The target is the Cupin 2 conserved barrel domain protein from Odoribacter.

Target sequence: MKPENIFAQIAEAGEEEQFDLLFKSPNCRIDRIVSSGHSSPKGFWYDQENDEFILLIQGEATLEFEDRKVTLKKGDYLHIPKNCKHRLDSTSIEPVCVWLCVFDIE

Starting nanobody, numbered sequentially along the chain: EVQLVESGGGLVQPGRSLTLSCAASGFSSSIKFVGWYRQAPGKQRELVAAILLGRTGYADSVKGRFTISRDNAKNSIYLQMNSLRPEDTALYYCAAGRTRYPKDLYWGQGTQVTVSS

Predicted complex (target, then binder):
Amino acid sequence: MKPENIFAQIAEAGEEEQFDLLFKSPNCRIDRIVSSGHSSPKGFWYDQENDEFILLIQGEATLEFEDRKVTLKKGDYLHIPKNCKHRLDSTSIEPVCVWLCVFDIE
Amino acid sequence: EVQLVESGGGLVQPGRSLTLSCAASGFSSSIKFVGWYRQAPGKQRELVAAILLGRTGYADSVKGRFTISRDNAKNSIYLQMNSLRPEDTALYYCAAGRTRYPKDLYWGQGTQVTVSS
């Protein structure tokens, strides 16, 4: 097995969001997400049956919840409980946002 | 080549249910997003339900009434629509792609849903 780097193969700023599967098991999925100025469509909310842990490795971002907005900076992490509606409000362009996301699967 | 074919649209009375199906072929591992959009006359196409890398999301307008699901064995994407209202009347499109942005999506031809007495 060889080590891989979470910053490898990042597309240039202004391109589309990148979604990469890093690890999957029967009960767990780990993704890298790269965002650059991207946000959720207006009025669109994620509402999912699975817990999610998110870590912002690089960049700055704002998530919106039904009752508040949360700003994350480099190194911040957050647990998003199942059935907790959320959306991506804003993401930085320079530097691009690099996320590690752990998704609980049944 | 990615191909998407919708079915299941029709005329239904308010309060009733309808299931839309989307037969998908030609998917590769780069397909990360699947979703249902709709376009009412004179309106812009809007995302109503999506699955993005296992994450499910819905538009506020369909809150608690619509459910998206995916059957990878059958290469099919479904939209269960319950408690239908006249404002749900639209042409419904299945979409899939590498990202959720319309420029990167493959689109089906659409299936018409009409909710009226």
């Amino acid at each position: 097995m060889k080590p891989e780097n979470i910053f490898a193969q990042i597309a240039e700023a202004g391109e589309e969001e990148q979604f990469d599967l890093l690890f999957k098991s029967p009960n767990c999925r780990i993704d890298r997400i790269v965002s650059s100025g991207h946000s959720s469509p207006k009025g669109f909310w994620y509402d999912q049956e699975n817990d999610e842990f998110i870590l912002l490795i690089q960049g700055e971002a704002t998530l919106e919840f039904e009752d508040r907005k949360v700003t994350l900076k480099k190194g911040d992490y957050l647990h998003i409980p199942k059935n907790c509606k959320h959306r991506l409000d804003s993401t930085s362009i320079e530097p691009v946002c690099v996320w590690l996301c752990v998704f609980d699967i049944e | 080549e990615v191909q998407l074919v919708e079915s299941g649209g029709g005329l239904v009375q308010p309060g009733r249910s309808l299931t839309l199906s989307c037969a998908a072929s030609g998917f590769s591992s780069s397909i990360k997003f699947v979703g249902w959009y709709r376009q009412a006359p004179g309106k812009q196409r809007e995302l109503v339900a999506a699955i993005l890398l296992g994450r499910t999301g819905y538009a506020d307008s369909v809150k608690g009434r619509f459910t998206i699901s995916r059957d990878n064995a059958k290469n099919s994407i479904y939209l269960q629509m319950n408690s239908l209202r006249p404002e749900d009347t639209a042409l419904y499109y299945c979409a899939a792609g590498r990202t959720r942005y319309p420029k990167d999506l493959y689109w089906g031809q659409g299936t018409q849903v009409t909710v009226s007495s």

All structures and binding outcomes here are computed predictions, not laboratory measurements.

## Candidate 1

Is the T56I, T99S variant a poorer binder than the starting nanobody? No, it is predicted to be about equivalent. In the binder's CDR2, residue 56 hydrogen-bonds to target D47 backbone to backbone, which isoleucine does as readily as threonine. In CDR3, S99 rests against target E16 as T99 does. The starting design remains the parent sequence.

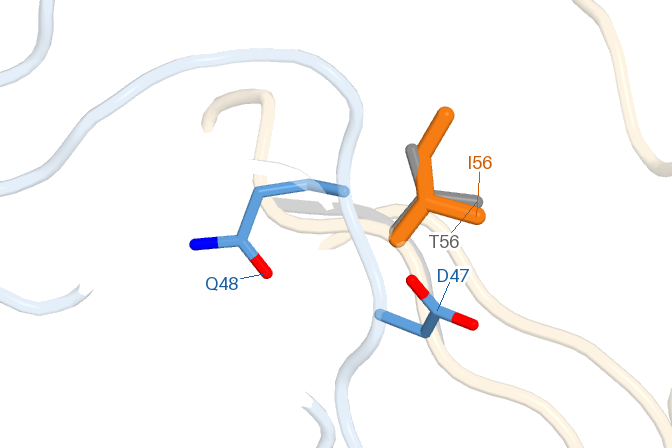
T56I beside target D47 and Q48, with the old side chain gray, the new one orange and target residues blue. Each close-up shows one of several predicted models, with close polar atoms joined by dashes; the text counts only contacts that most of the models share.

## Candidate 2

Is T56H with G57F a favourable change? No, it is predicted to be strongly unfavourable, and the binder cannot be placed reliably. Binder G57, in CDR2, grazes the target strand from F44 to D47. A phenyl ring may not fit there without breaking the neighbouring backbone bonds, though H56 could contribute. Neither substitution is kept.

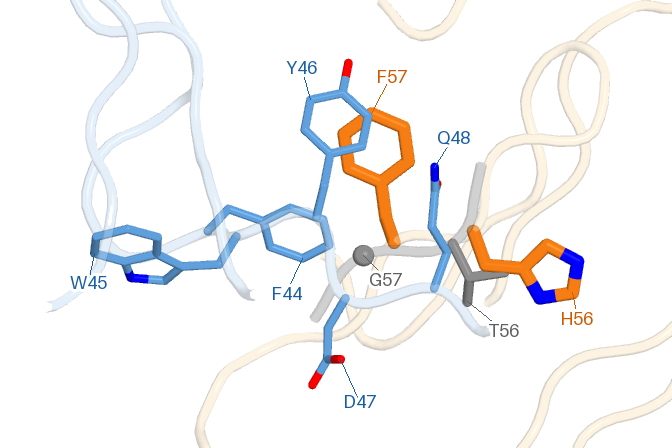
T56H and G57F with target residues F44 to Q48.

## Candidate 3

Would L53I with Y101E be expected to raise or lower binding? Raise it, most likely. In CDR2, L53 touches target F19 and bonds to target R29 through its backbone, whereas I53 packs against target F19, R29, D31, I33 and F103. Binder G54 gains a backbone bond to target N50, while binder R55 loses both its salt bridge to target D31 and its closeness to the like-charged R29.

In CDR3, E101 gives up tyrosine's packing against target E16, E17 and H38 and brings a negative charge near E17. The CDR2 contacts thus explain the gain more readily, but neither substitution is tested alone. Both enter the parent sequence.

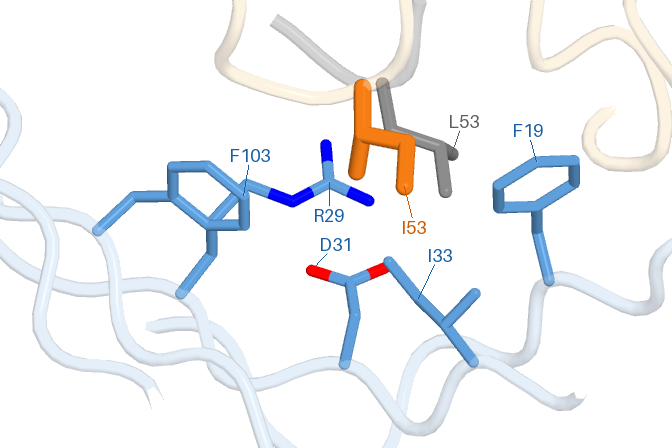
L53I with target F19, R29, D31, I33 and F103.

## Candidate 4

What is the call on A59W with T99R: keep, cut or indifferent? Cut; predicted binding worsens sharply, and no dependable complex emerges. Binder A59 in CDR2 only brushes target G43 and F44, while binder T99 lies against target E16 and F19. Both replacements are much larger, so crowding at either site is plausible.

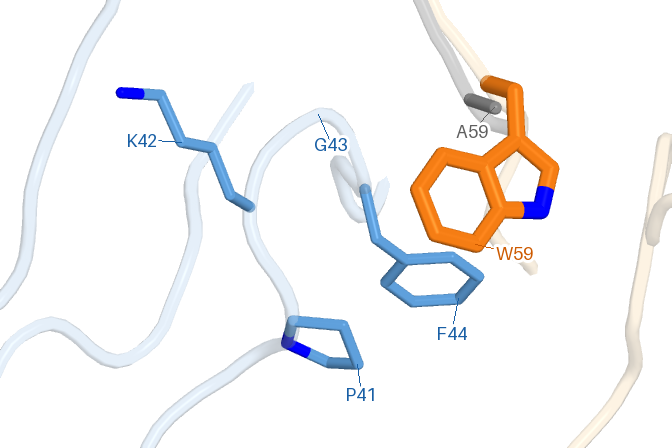
A59W with target P41, K42, G43 and F44.

## Candidate 5

Is L52E with G57E bad news for binding? Yes, very bad news in the prediction, which leaves the binding mode uncertain. Binder L52 in CDR2 covers the ring of target F19, and binder G57 lies near target F44, W45 and Y46. Burying carboxylates among these aromatic residues would probably be costly. The parent sequence stands.

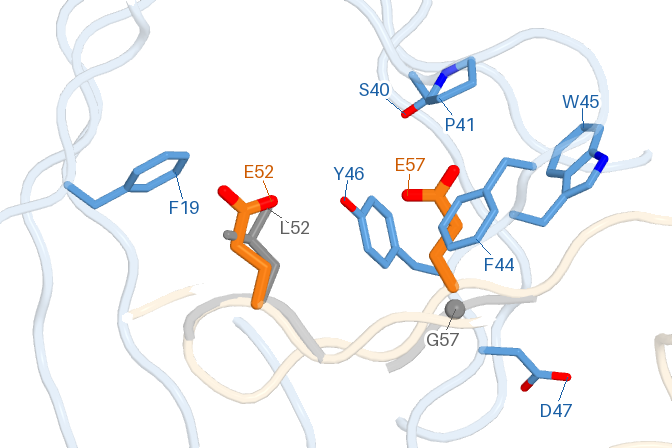
G57E and L52E laid onto the earlier design's pose, with target F19 and F44 to D47.

## Candidate 6

Does G54V with R55M leave the target bound more firmly? Yes, more firmly, as modelled. In CDR2, V54 exchanges glycine's backbone bond to target N50 for contact with target F103. Binder M55 loses arginine's salt bridge to target E52 but still lies against target Y46, Q48 and F103. Nonpolar side chains seem to suit this aromatic patch well enough to offset the lost polar bonds. Both substitutions are carried forward.

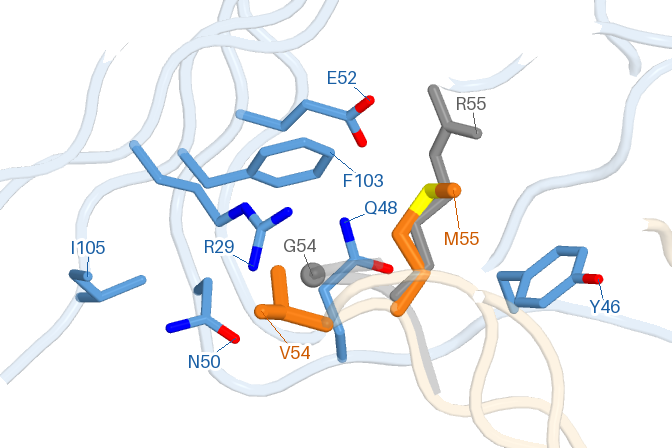
R55M and G54V with target Y46, Q48, N50, E52 and F103.

## Candidate 7

Is the M55I, R98S variant a poorer binder than the parent sequence? Yes, it is predicted to be poorer. Binder I55 keeps methionine's target partners, Y46, Q48 and F103. In CDR3, however, S98 hardly reaches the target, whereas R98 forms a salt bridge with target E16. That loss is the likelier cause, although isoleucine's branching may also matter. Both are dropped.

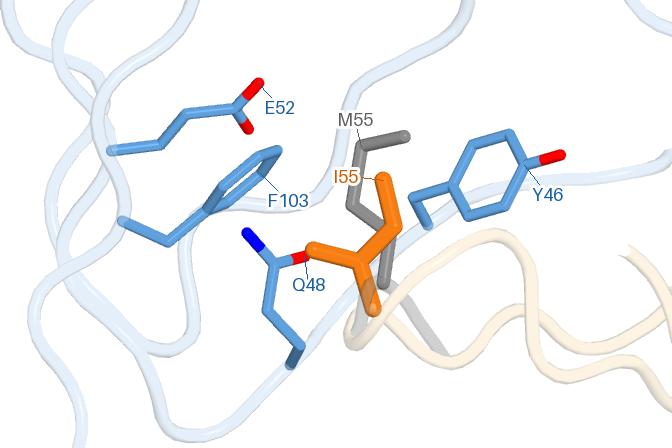
M55I with target Y46, Q48, E52 and F103.

## Candidate 8

Is I53V with G57K favourable for binding? No, the computed effect is strongly unfavourable, with no trustworthy placement of the binder. Valine shortens a side chain that touches target F19, R29, D31 and I33. Lysine is the stronger suspect, since each candidate replacing binder G57 so far fares the same way. The parent sequence is unchanged.

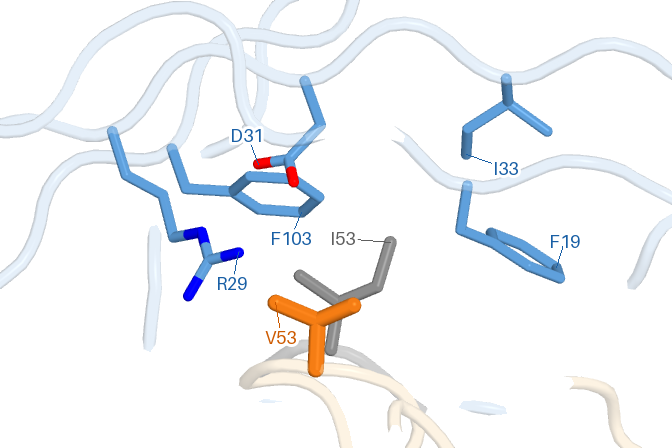
I53V laid onto the earlier design's pose, with target F19, R29, D31, I33 and F103.

## Candidate 9

Would L52Y with R98H be expected to raise or lower binding? Lower it, most likely. Binder L52 touches both target F19 and Y46, but Y52 keeps only F19. Binder I53 also loses target D31 and I33, although binder M55 gains target F19. H98, shorter than arginine and mostly uncharged, loses the salt bridge to target E16 and finds no stable partner. Either substitution could be responsible, and neither is kept.

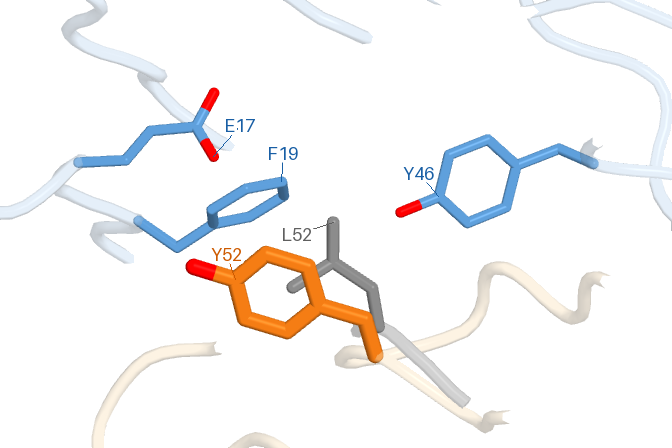
L52Y with target E17, F19 and Y46.

## Candidate 10

Keep, cut or indifferent for K32V with A50F? Cut; modelled binding worsens. In CDR1, V32 retains lysine's contact with target F19. In CDR2, F50 reaches target Y46 as well as alanine's partner, F44. Binder T56 gains a bond to target D47, but binder Y58 and D60 lose their backbone bonds to target W45 and G43. The larger ring may wedge the two backbones apart.

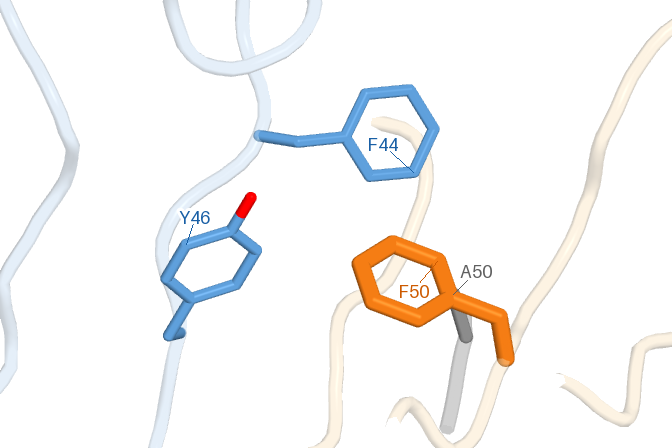
A50F with target F44 and Y46.

## Candidate 11

Is I53L with D104Y bad news for binding? No, it is predicted to be very good news. Back to leucine, binder residue 53 keeps target F19 and D31 and trades R29 and I33 for F103. In CDR3, D104 holds a negative charge near target E16, whereas neutral Y104 packs against that residue.

Binder T99 and E101 now bond to the backbone of target E17, and E101 also touches E16. Binder D60 loses a salt bridge to target K85, and binder R100 a bond to target Y46. Relieving the repulsion plausibly lets CDR3 settle, though the leucine may share the credit. Both join the parent sequence.

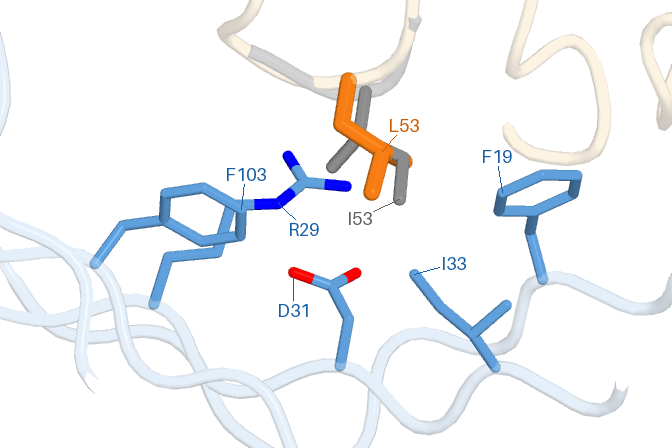
I53L with target F19, R29, D31, I33 and F103.

## Candidate 12

Does L52I with E101K leave the target bound more firmly? No, much less firmly, according to the prediction. Binder I52 preserves leucine's contacts with target F19 and Y46. Binder E101 packs against target E16 and H38 and bonds to H38 and the E17 backbone, but K101 turns to target E15 instead. Those specific contacts appear to be worth more than a positive charge near an acidic loop. Neither substitution is kept.

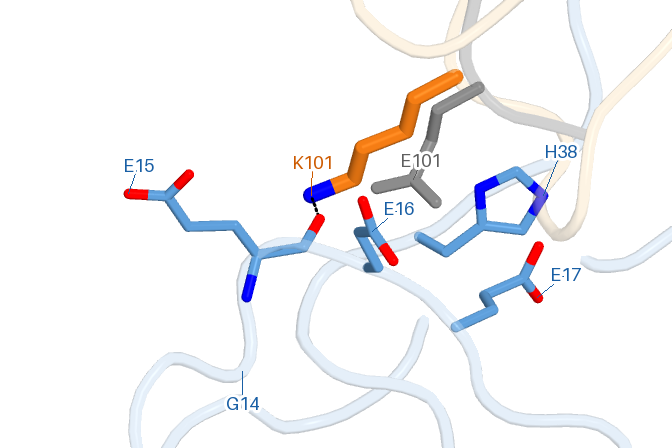
E101K with target E15, E16, E17 and H38.

## Candidate 13

Is the T56G, T99Y variant a poorer binder than the parent sequence? Yes, it is predicted to be far poorer. Binder G56 keeps the backbone bond to target D47. Binder Y99 lies against target E16 and E17, giving up threonine's contact with F19 and bond to the E17 backbone.

Despite some new contacts elsewhere, binder R98 loses its salt bridge, and binder E101 its hold on target E16 and E17. The bulky ring probably displaces CDR3, and glycine's flexibility may add to the cost. Both are dropped.

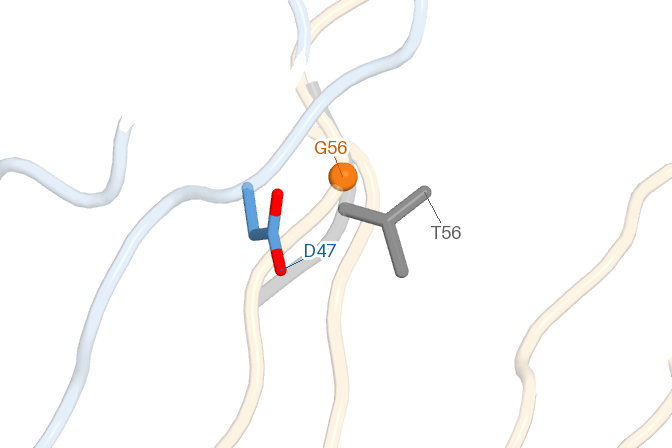
T56G with target D47.

## Candidate 14

Is L52R with Y104N a favourable change? No, it is computed to be strongly unfavourable. Binder R52 keeps target F19 and forms salt bridges with target E16 and E17, but loses leucine's contact with Y46. Binder N104 cannot sustain tyrosine's contact with target E16, and binder K32 leaves target F19. The new charge pairs apparently fail to repay the lost packing, and the parent sequence stands.

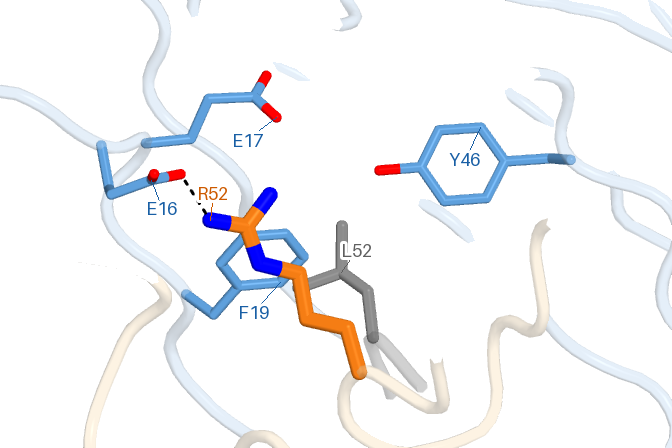
L52R with target E16, E17, F19 and Y46.

## Candidate 15

Would T56I with Y104K be expected to raise or lower binding? Lower it, most likely. Binder I56 retains the backbone bond to target D47. Despite its complementary charge, K104 only skims tyrosine's partner, target E16, and binder T99 and E101 lose their bonds to the target E17 backbone. Since T56I is tolerated in candidate 1, losing the tyrosine is the likelier cause. Neither is kept.

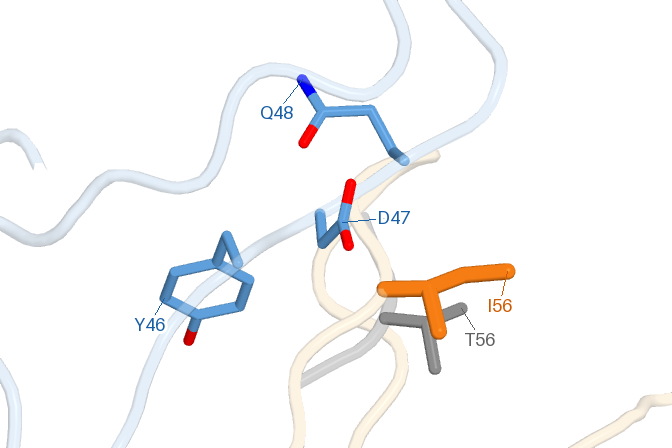
T56I with target Y46, D47 and Q48.

## Candidate 16

What is the call on F33D with G57S: keep, cut or indifferent? Cut; predicted binding falls steeply, and no convincing complex forms. Binder F33 in CDR1 makes only glancing contact with target Y46, so direct contacts explain little. Aspartate might disturb the binder's own packing, or even serine may be too large at position 57.

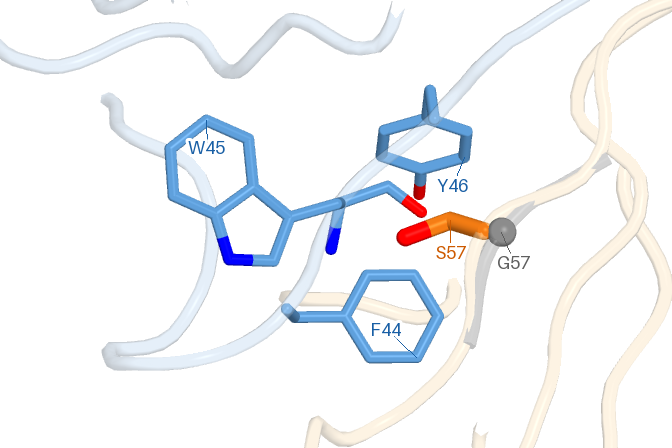
G57S laid onto the earlier design's pose, with target F44, W45 and Y46.

## What the predictions favour

Candidate 11 ranks best overall, with a confidently modelled interface and far better predicted binding than the start. It carries G54V, R55M, Y101E and D104Y, with position 53 back at leucine.

Its sequence: EVQLVESGGGLVQPGRSLTLSCAASGFSSSIKFVGWYRQAPGKQRELVAAILLVMTGYADSVKGRFTISRDNAKNSIYLQMNSLRPEDTALYYCAAGRTREPKYLYWGQGTQVTVSS

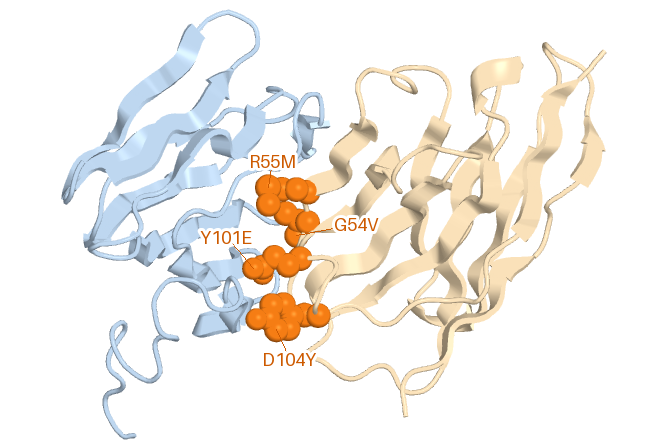
The final complex, with the target pale blue, the binder pale orange and side chains that differ from the start as orange spheres.

Because the substitutions come in pairs, preferences at single positions are inferences. In CDR2, the predictions favour moderately sized nonpolar side chains: binder L52, L53, V54 and M55 together cover target F19, Y46 and F103. Isoleucine also serves at 53, while every candidate replacing L52 ranks lower.

They also favour close backbone pairing, from binder T56, Y58 and D60 to target D47, W45 and G43. That pairing appears to need glycine at binder position 57 and small residues at 50 and 59, with A50 and framework L47 resting against target F44.

Against the target's acidic E15 to E17 loop, the preferred CDR3 has R98 for a salt bridge, a small residue such as T99, E101 for hydrogen bonds and neutral, aromatic Y104 for packing. Binder R100 adds a salt bridge to target E17 but is never varied. The predictions argue against bulk beside the paired backbones, charge at binder position 52, and adding positive residues merely because the target loop is acidic.